# Fitting a minibinder to a DUF5340 protein

The binder covers a varied surface on a DUF5340 domain-containing protein from Cyanophyceae: helices bearing hydrophobic and basic side chains, a short strand, and neighboring loops. The binder itself is a helical miniprotein of 93 residues.

Target sequence: MIVMEPLPLPSHIHYETILQILERKAQRVAAKDPMTQTQIQQLILTLRKAFSQQKQLERSCDQLRIPYEYHWSLSNQTPDHSPEA

Starting binder: SPVVEVAQAFLRSFLQAARLLIELVRARPNDPELKSDARIALEIYKDIVSQLRSGGSPFGYSPATARALAALRRENRPELARLRRELRRVIRQ

Folding the sequences together gives this model.
């Protein structure tokens, strides 16, 4: 009988939050600095690929019954009351 | 190891994004949106460091996975430390 600690993974919120920041910056920079805008777009693509890799890992963990948990929540950043949600 | 690959891919992407954000705050130090984004990046930094330390539990990950995560942390420790200092500095300006 083997007891396994859950695998620590970034939360989906961490990926989504960074993507939102990058997408806003790409739009605001585009007219002023096309090279920086291109750099930001490459970061967005790379981060989306990393997110997809994690989703595939989560599916594999579900199939193999390997426990995992999100250690990378923004718990200290979550307000008591969301202004919009 | 797929876990190490996920951690490495996220870490690499985050470091690149945070460096870009620091440069943007330096260029516009009074932009409150950029400072708010830098504060969020600092919180994500704390979560990444926590993940890479891995717990000391006797029921932790496989020894190979734990060793690879520790190596990833060690290899990136100077850059992570510099990033923390730069984020804190630009938030305070």
């Amino acid at each position: 009988m083997i007891v396994m600690e859950p695998l620590p993974l970034p939360s989906h919120i961490h990926y989504e939050t960074i993507l939102q920041i990058l997408e806003r910056k790409a739009q605001r920079v585009a007219a002023k600095d096309p090279m920086t805008q291109t750099q930001i777009q490459q970061l967005i693509l790379t981060l989306r690929k990393a997110f997809s890799q994690q989703k595939q890992l989560e599916r594999s963990c579900d199939q193999l019954r390997i426990p995992y948990e999100y250690h990378w929540s923004l718990s200290n950043q979550t307000p008591d009351h969301s202004p919009e949600a | 190891s797929p876990v190490v690959e996920v951690a490495q891919a996220f870490l690499r992407s985050f470091l690149q994004a945070a460096r870009l954000l620091i440069e943007l705050v330096r260029a516009r130090p009074n932009d409150p949106e950029l400072k708010s984004d830098a504060r969020i990046a600092l919180e994500i930094y704390k979560d990444i460091v926590s993940q890479l330390r891995s717990g000391g539990s006797p029921f932790g990950y496989s020894p190979a996975t734990a060793r690879a995560l520790a190596a990833l942390r060690r290899e990136n420790r100077p850059e992570l430390a510099r990033l923390r200092r730069e984020l804190r500095r630009v938030i305070r300006q």

All structures and outcomes here are computed rather than measured, with each effect judged by comparing modelled interfaces. Every mutant is made from, and compared with, the best design so far, called the parent.

## The basic patch and nearby helices

What does D37N do in the binder's second helix?

Prediction: The mutant is predicted to bind much more weakly. Binder Asp37 rests against target Ile21 and forms salt bridges with Arg24 and Lys25. Asparagine, similar in size but uncharged, keeps only the Ile21 contact, suggesting that the charge matters.

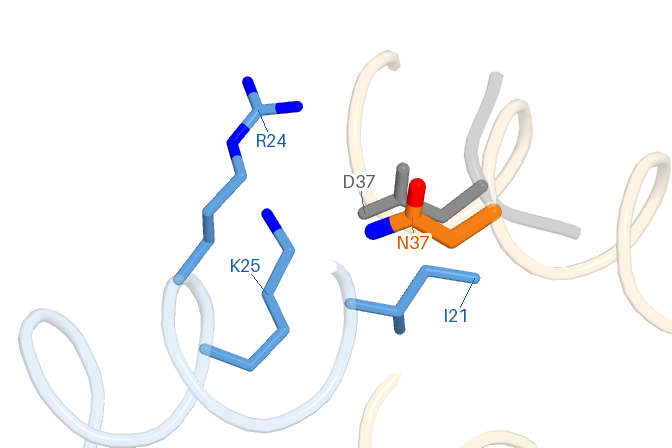
D37N beside target Ile21, Arg24 and Lys25, with the old side chain gray, the new one orange and target residues blue. These views use one predicted model apiece and draw its polar contacts as dashes; some don't hold up in repeat predictions, and the text doesn't count them.

How does D37M fare at the same position?

Prediction: The predicted effect is strongly negative. Methionine also touches target Ile21 without forming either salt bridge. A contact gained between binder Phe14 and target Ile18 apparently cannot compensate.

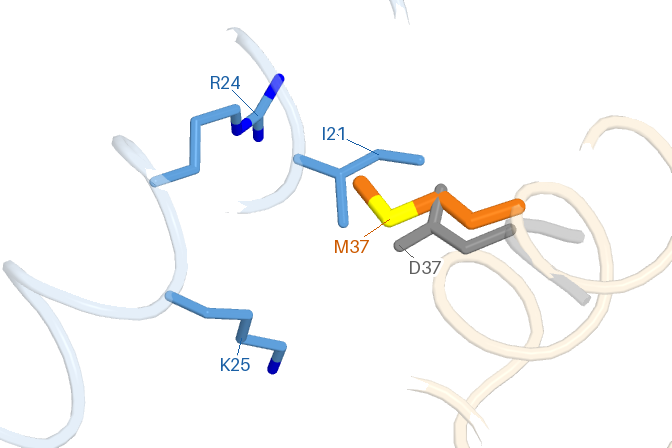
D37M with target Ile21, Arg24 and Lys25.

What follows from V6I + F14S + L21R in the first helix?

Prediction: The combination is predicted to be very harmful. In the parent, Val6 lies against target Gln53, Gln54 and Leu57, while binder Phe14 and Leu21 graze target Ile18 and Lys25, respectively. The mutant cannot be placed reliably. Losing an aromatic ring or putting arginine near lysine could hurt, but neither is tested alone.

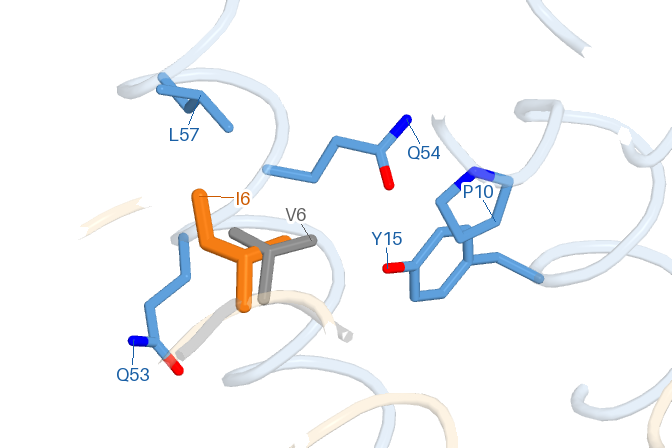
V6I overlaid on the parent's pose, with target Pro10, Tyr15, Gln53, Gln54 and Leu57.

What happens with D37Q?

Prediction: This mutant is predicted to bind far more weakly. Its position on the target is uncertain. All three replacements remove the negative charge facing target Arg24 and Lys25, the likeliest common cause. The starting design remains the parent.

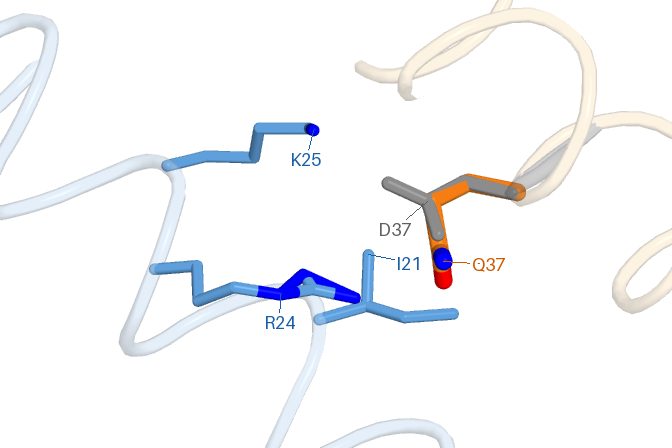
D37Q overlaid on the parent's pose, near target Ile21, Arg24 and Lys25.

## The strand and its neighboring pocket

What does Q51M change in the second helix?

Prediction: The mutant is predicted to bind more tightly. Binder Gln51 only brushes target Pro8, Leu9 and Pro10, whereas methionine settles against all three and His71. A flexible, nonpolar side chain probably suits this largely hydrophobic spot better than an amide. Elsewhere, binder Tyr45 gains hydrogen bonds to the backbone of target Pro83 and Ala85, and binder Lys46 meets Pro83. Q51M is carried forward.

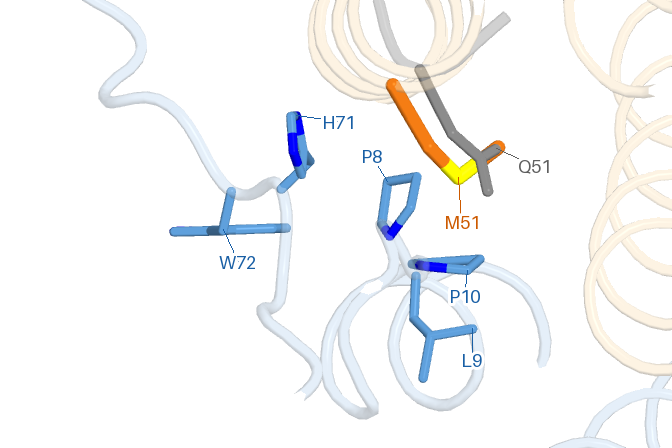
Q51M with target Pro8, Leu9, Pro10, His71 and Trp72.

How does F10M + L42F + R88N compare with this new parent?

Prediction: The set is predicted to be neutral. Phe10, in the binder's first helix, contacts target Pro10, His14, Tyr15, Ile18 and Leu47; methionine retains only Pro10. The binder shifts and loses some other first-helix contacts, but its Phe14 takes up target His14, Tyr15 and Leu47, which may compensate. The other two mutations remove only glancing contacts with the target's tail. The parent stays.

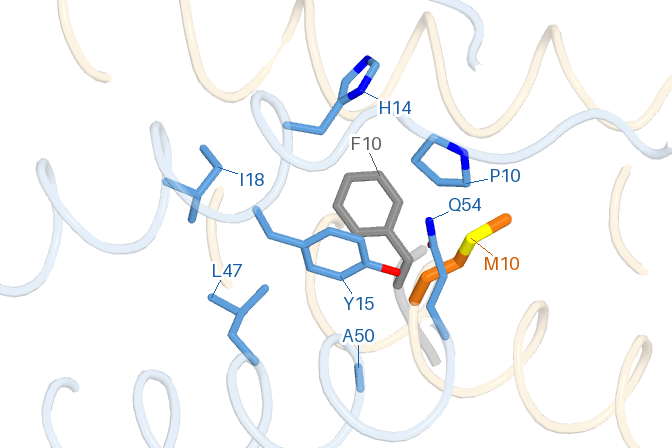
F10M among target Pro10, His14, Tyr15, Ile18 and Leu47.

## Across the helices and the tail

What is the effect of L21Y + E33M + V49E?

Prediction: These mutations are predicted to be highly deleterious. The parent's Glu33, in the second helix, forms salt bridges with target Arg24, Lys25 and Arg28, and its Val49 touches target Pro83 and Ala85. No dependable arrangement emerges for the mutant. Removing the acid or charging a nonpolar contact could explain this, though L21Y may also contribute.

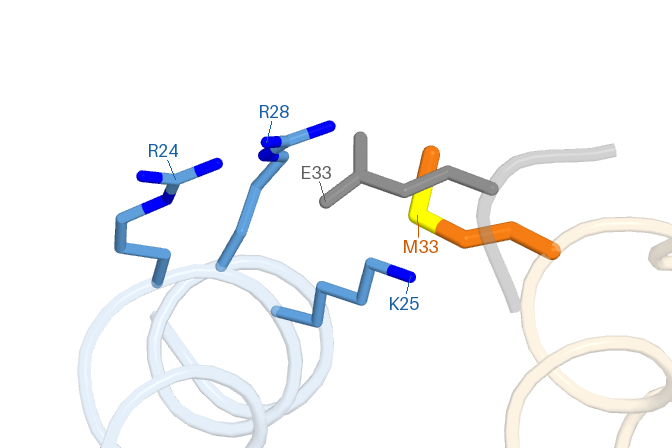
E33M facing target Arg24, Lys25 and Arg28.

Where does L20I + Y45N + Y61G lead?

Prediction: The predicted effect is negative. Binder position 45 loses its hydrogen bonds to the tail backbone, and nearby Lys46 and Val49 lose tail contacts too. Glycine gives up the packing of the binder's loop residue Tyr61 along target Glu5 through Pro8. In the first helix, Ile20 keeps target Ile40 but loses Leu43. Binder Arg28 also approaches the like-charged target Lys32. This mutant alone cannot apportion the cost.

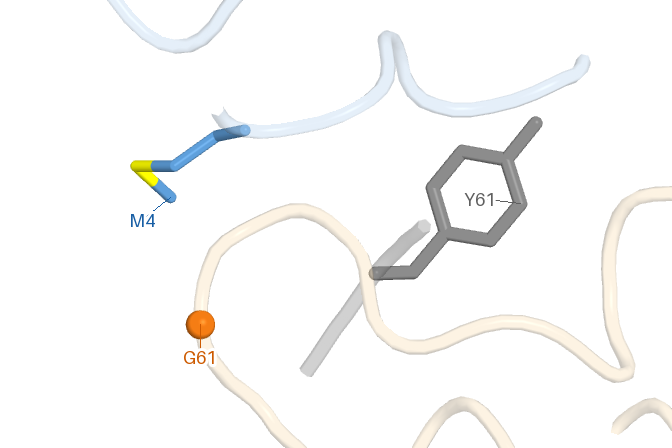
Y61G near target Met4, with the parent overlaid on the mutant's pose.

What about L20I alone?

Prediction: It is predicted to be harmless. The contact with target Leu43 again disappears and Ile40 remains, while binder Leu34 gains a contact with target Arg28. The previous loss therefore probably involves one or both tyrosine replacements. L20I is not kept.

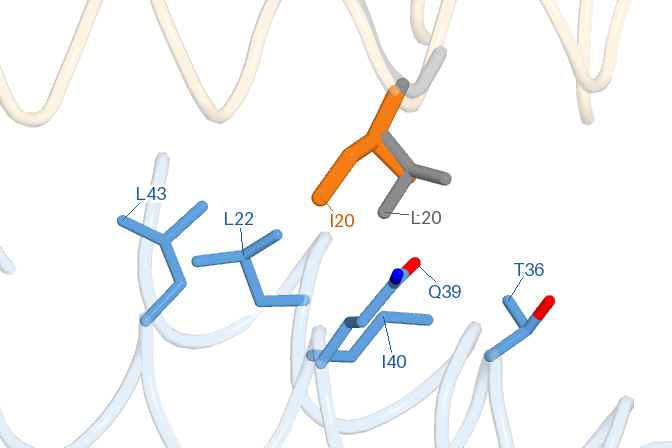
L20I with target Leu22, Thr36, Gln39, Ile40 and Leu43.

What does R92F do in the third helix?

Prediction: The predicted effect is negligible. Binder Arg92 only just reaches target Asp80 in this parent, and phenylalanine finds no lasting partner, so little seems to be lost or gained. The parent is unchanged.

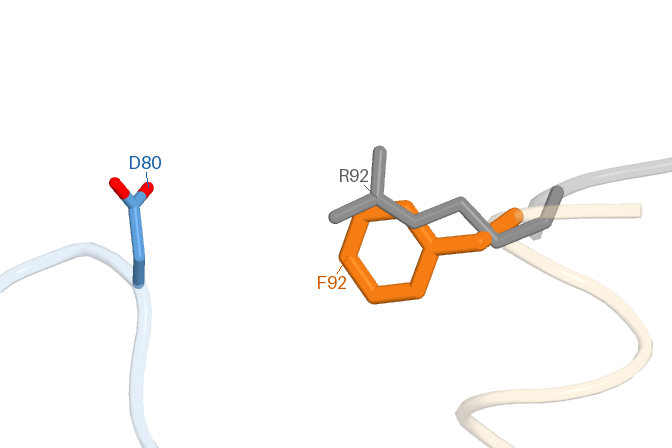
R92F near target Asp80.

## The face beneath the first helix

How does the interface respond to F10E?

Prediction: The mutant is predicted to bind much more weakly. Glutamate keeps target Pro10 and Tyr15 and hydrogen-bonds to His14, but loses Ile18 and Leu47. Binder Tyr45 and Lys46 also lose tail contacts. Placing a charge in this largely nonpolar pocket probably costs more than the hydrogen bond returns.

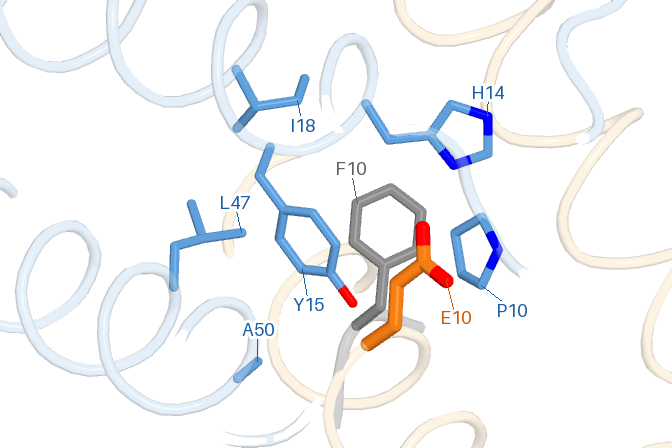
F10E among target Pro10, His14, Tyr15, Ile18 and Leu47.

What comes of S13K + L21I + E23R, all in the first helix?

Prediction: Together they are predicted to be beneficial. Where binder Ser13 touches only target Leu47, the longer lysine spans Leu43, Thr46 and Leu47 and hydrogen-bonds to Thr46. Binder Ile21 trades a marginal contact with target Lys25 for packing against the target's own Ile21. Binder Arg23 hydrogen-bonds to target Gln39, where glutamate has no stable partner. These gains appear to outweigh contacts lost by binder Ala9 and Ala17, although no single mutation can be credited. All three join the parent.

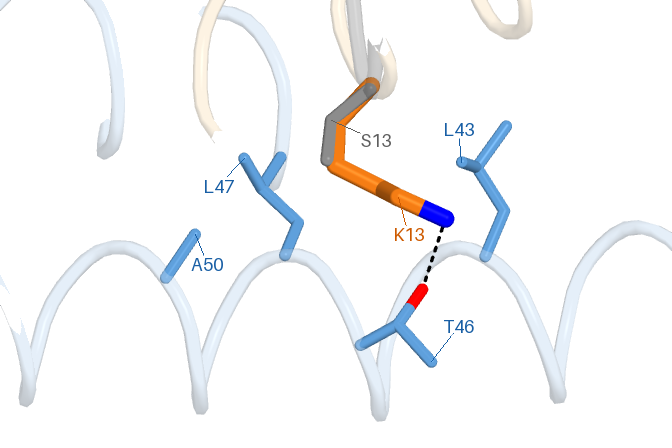
S13K with target Leu43, Thr46, Leu47 and Ala50.

## The loops and adjoining sites

How does E33T + S50M + L80Y fare?

Prediction: The predicted effect is strongly negative. Threonine removes the charge that binder Glu33 offers the basic patch, and methionine removes the Ser50 hydroxyl, which hydrogen-bonds to target His71. Binder Leu80 merely skims target Ala85. The mutant has no trustworthy placement. Both mutants lacking Glu33 fare very poorly, which implicates that acid without isolating it.

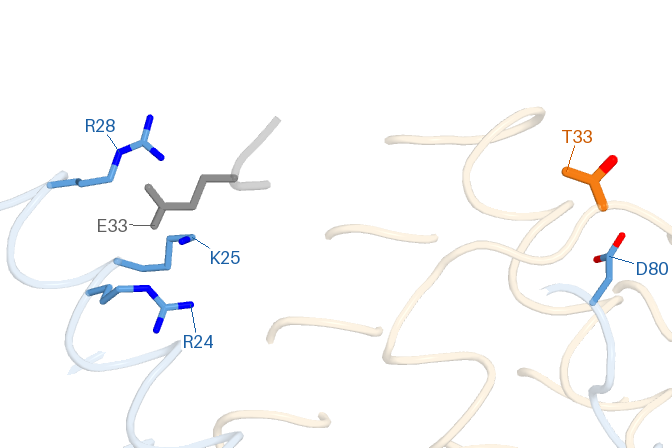
E33T overlaid on the parent's pose, with target Arg24, Lys25, Arg28 and Asp80.

What does Y61F do in the binder's loop?

Prediction: The mutation is predicted to be neutral. Phenylalanine loses the packing and backbone hydrogen bond at target Pro6 but stays against Leu7 and Pro8, so the hydroxyl seems dispensable. The parent keeps tyrosine.

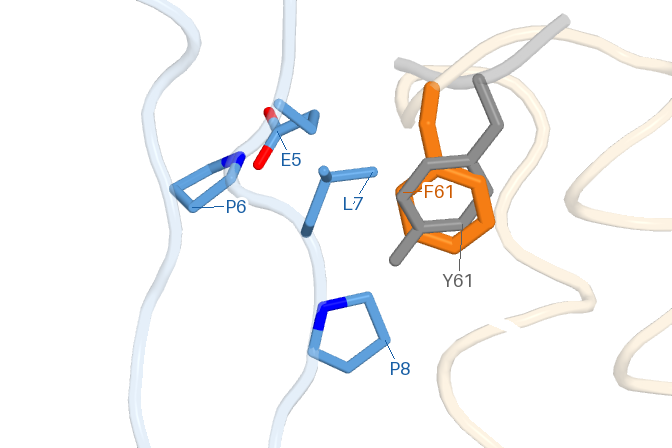
Y61F along target Glu5, Pro6, Leu7 and Pro8.

What results from E43M + K46M + L80Y?

Prediction: This mutant is predicted to bind more weakly. Binder Met43 exchanges faint contacts with target Ser75 through Gln77 for packing against Leu74. Met46 loses the lysine's contacts with target Ser82 and Pro83, and binder Tyr80 makes no consistent contact. A looser hold on the tail is a plausible but unproven cause.

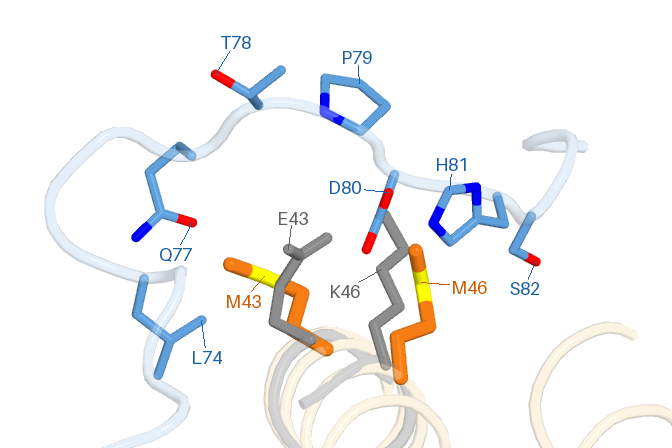
K46M and E43M with target Leu74 and Gln77 through Ser82.

How does E43D + S54K + R92N compare?

Prediction: The trio is predicted to be harmless. Binder Asp43 meets target Leu74. Lys54 turns serine's light contacts with target Pro8 and His71 into packing and adds a salt bridge to Glu69. Meanwhile, the salt bridge between this parent's Arg92 and target Asp80 disappears. Gains and losses may cancel, and the parent stays.

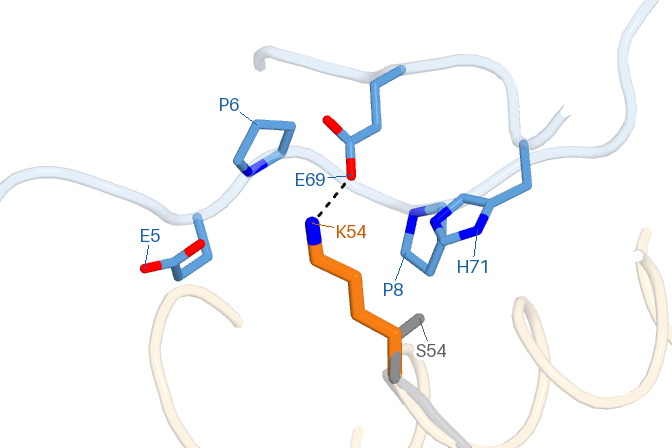
S54K with target Glu5, Pro6, Pro8, Glu69 and His71.

What happens with F10S + R77Y + R84T?

Prediction: The combination is predicted to be deleterious. Of the pocket residues, binder Ser10 reaches only target Tyr15, with packing and a hydrogen bond. The third-helix mutations remove Arg77's contact with target Ala85 and Arg84's packing and backbone hydrogen bond at target Ser82. As the binder shifts, its Phe14 moves against target His14 and Tyr15, but its Lys13, Ile21 and Glu33 each lose an interaction. The cost cannot be assigned to one mutation.

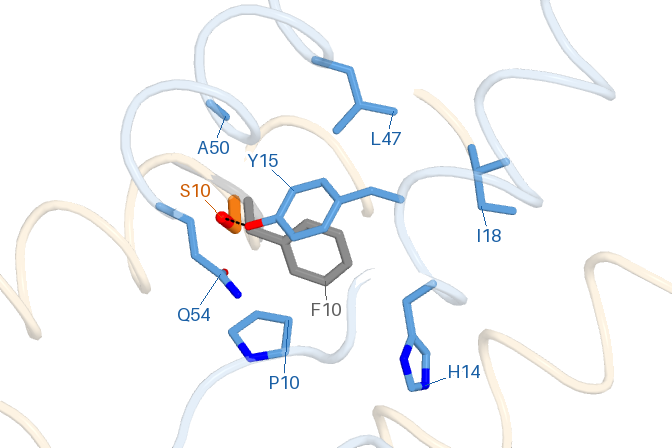
F10S among target Pro10, His14, Tyr15, Ile18 and Leu47.

## The whole interface

The best design carries Q51M + S13K + L21I + E23R and is predicted to bind much more tightly than the start, with a confidently modelled interface.

Final binder: SPVVEVAQAFLRKFLQAARLIIRLVRARPNDPELKSDARIALEIYKDIVSMLRSGGSPFGYSPATARALAALRRENRPELARLRRELRRVIRQ

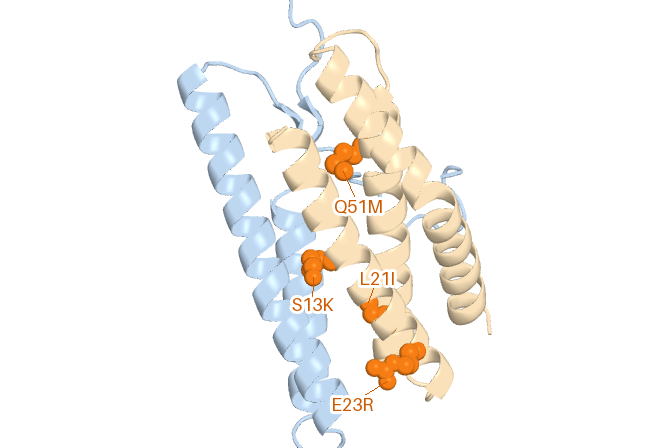
The final complex, with the target pale blue, the binder pale orange and side chains that differ from the start as orange spheres.

The predictions favor acidic binder residues facing target Arg24, Lys25 and Arg28. The evidence is direct for Asp37 and suggestive for Glu33. They also favor hydrophobic side chains at binder position 10, in the pocket around target Tyr15, and at position 51, where methionine covers the strand. Lys13, Ile21 and Arg23 are favored as a group along the binder's first helix.

More tentatively, they favor an aromatic ring at binder position 61 and keeping Tyr45 and Lys46 against the target's tail. Binder positions 20 and 92 tolerate the replacements tried. The predictions argue against neutralizing the acids at the basic patch, putting an acid at position 10, or stripping away strand and tail contacts together.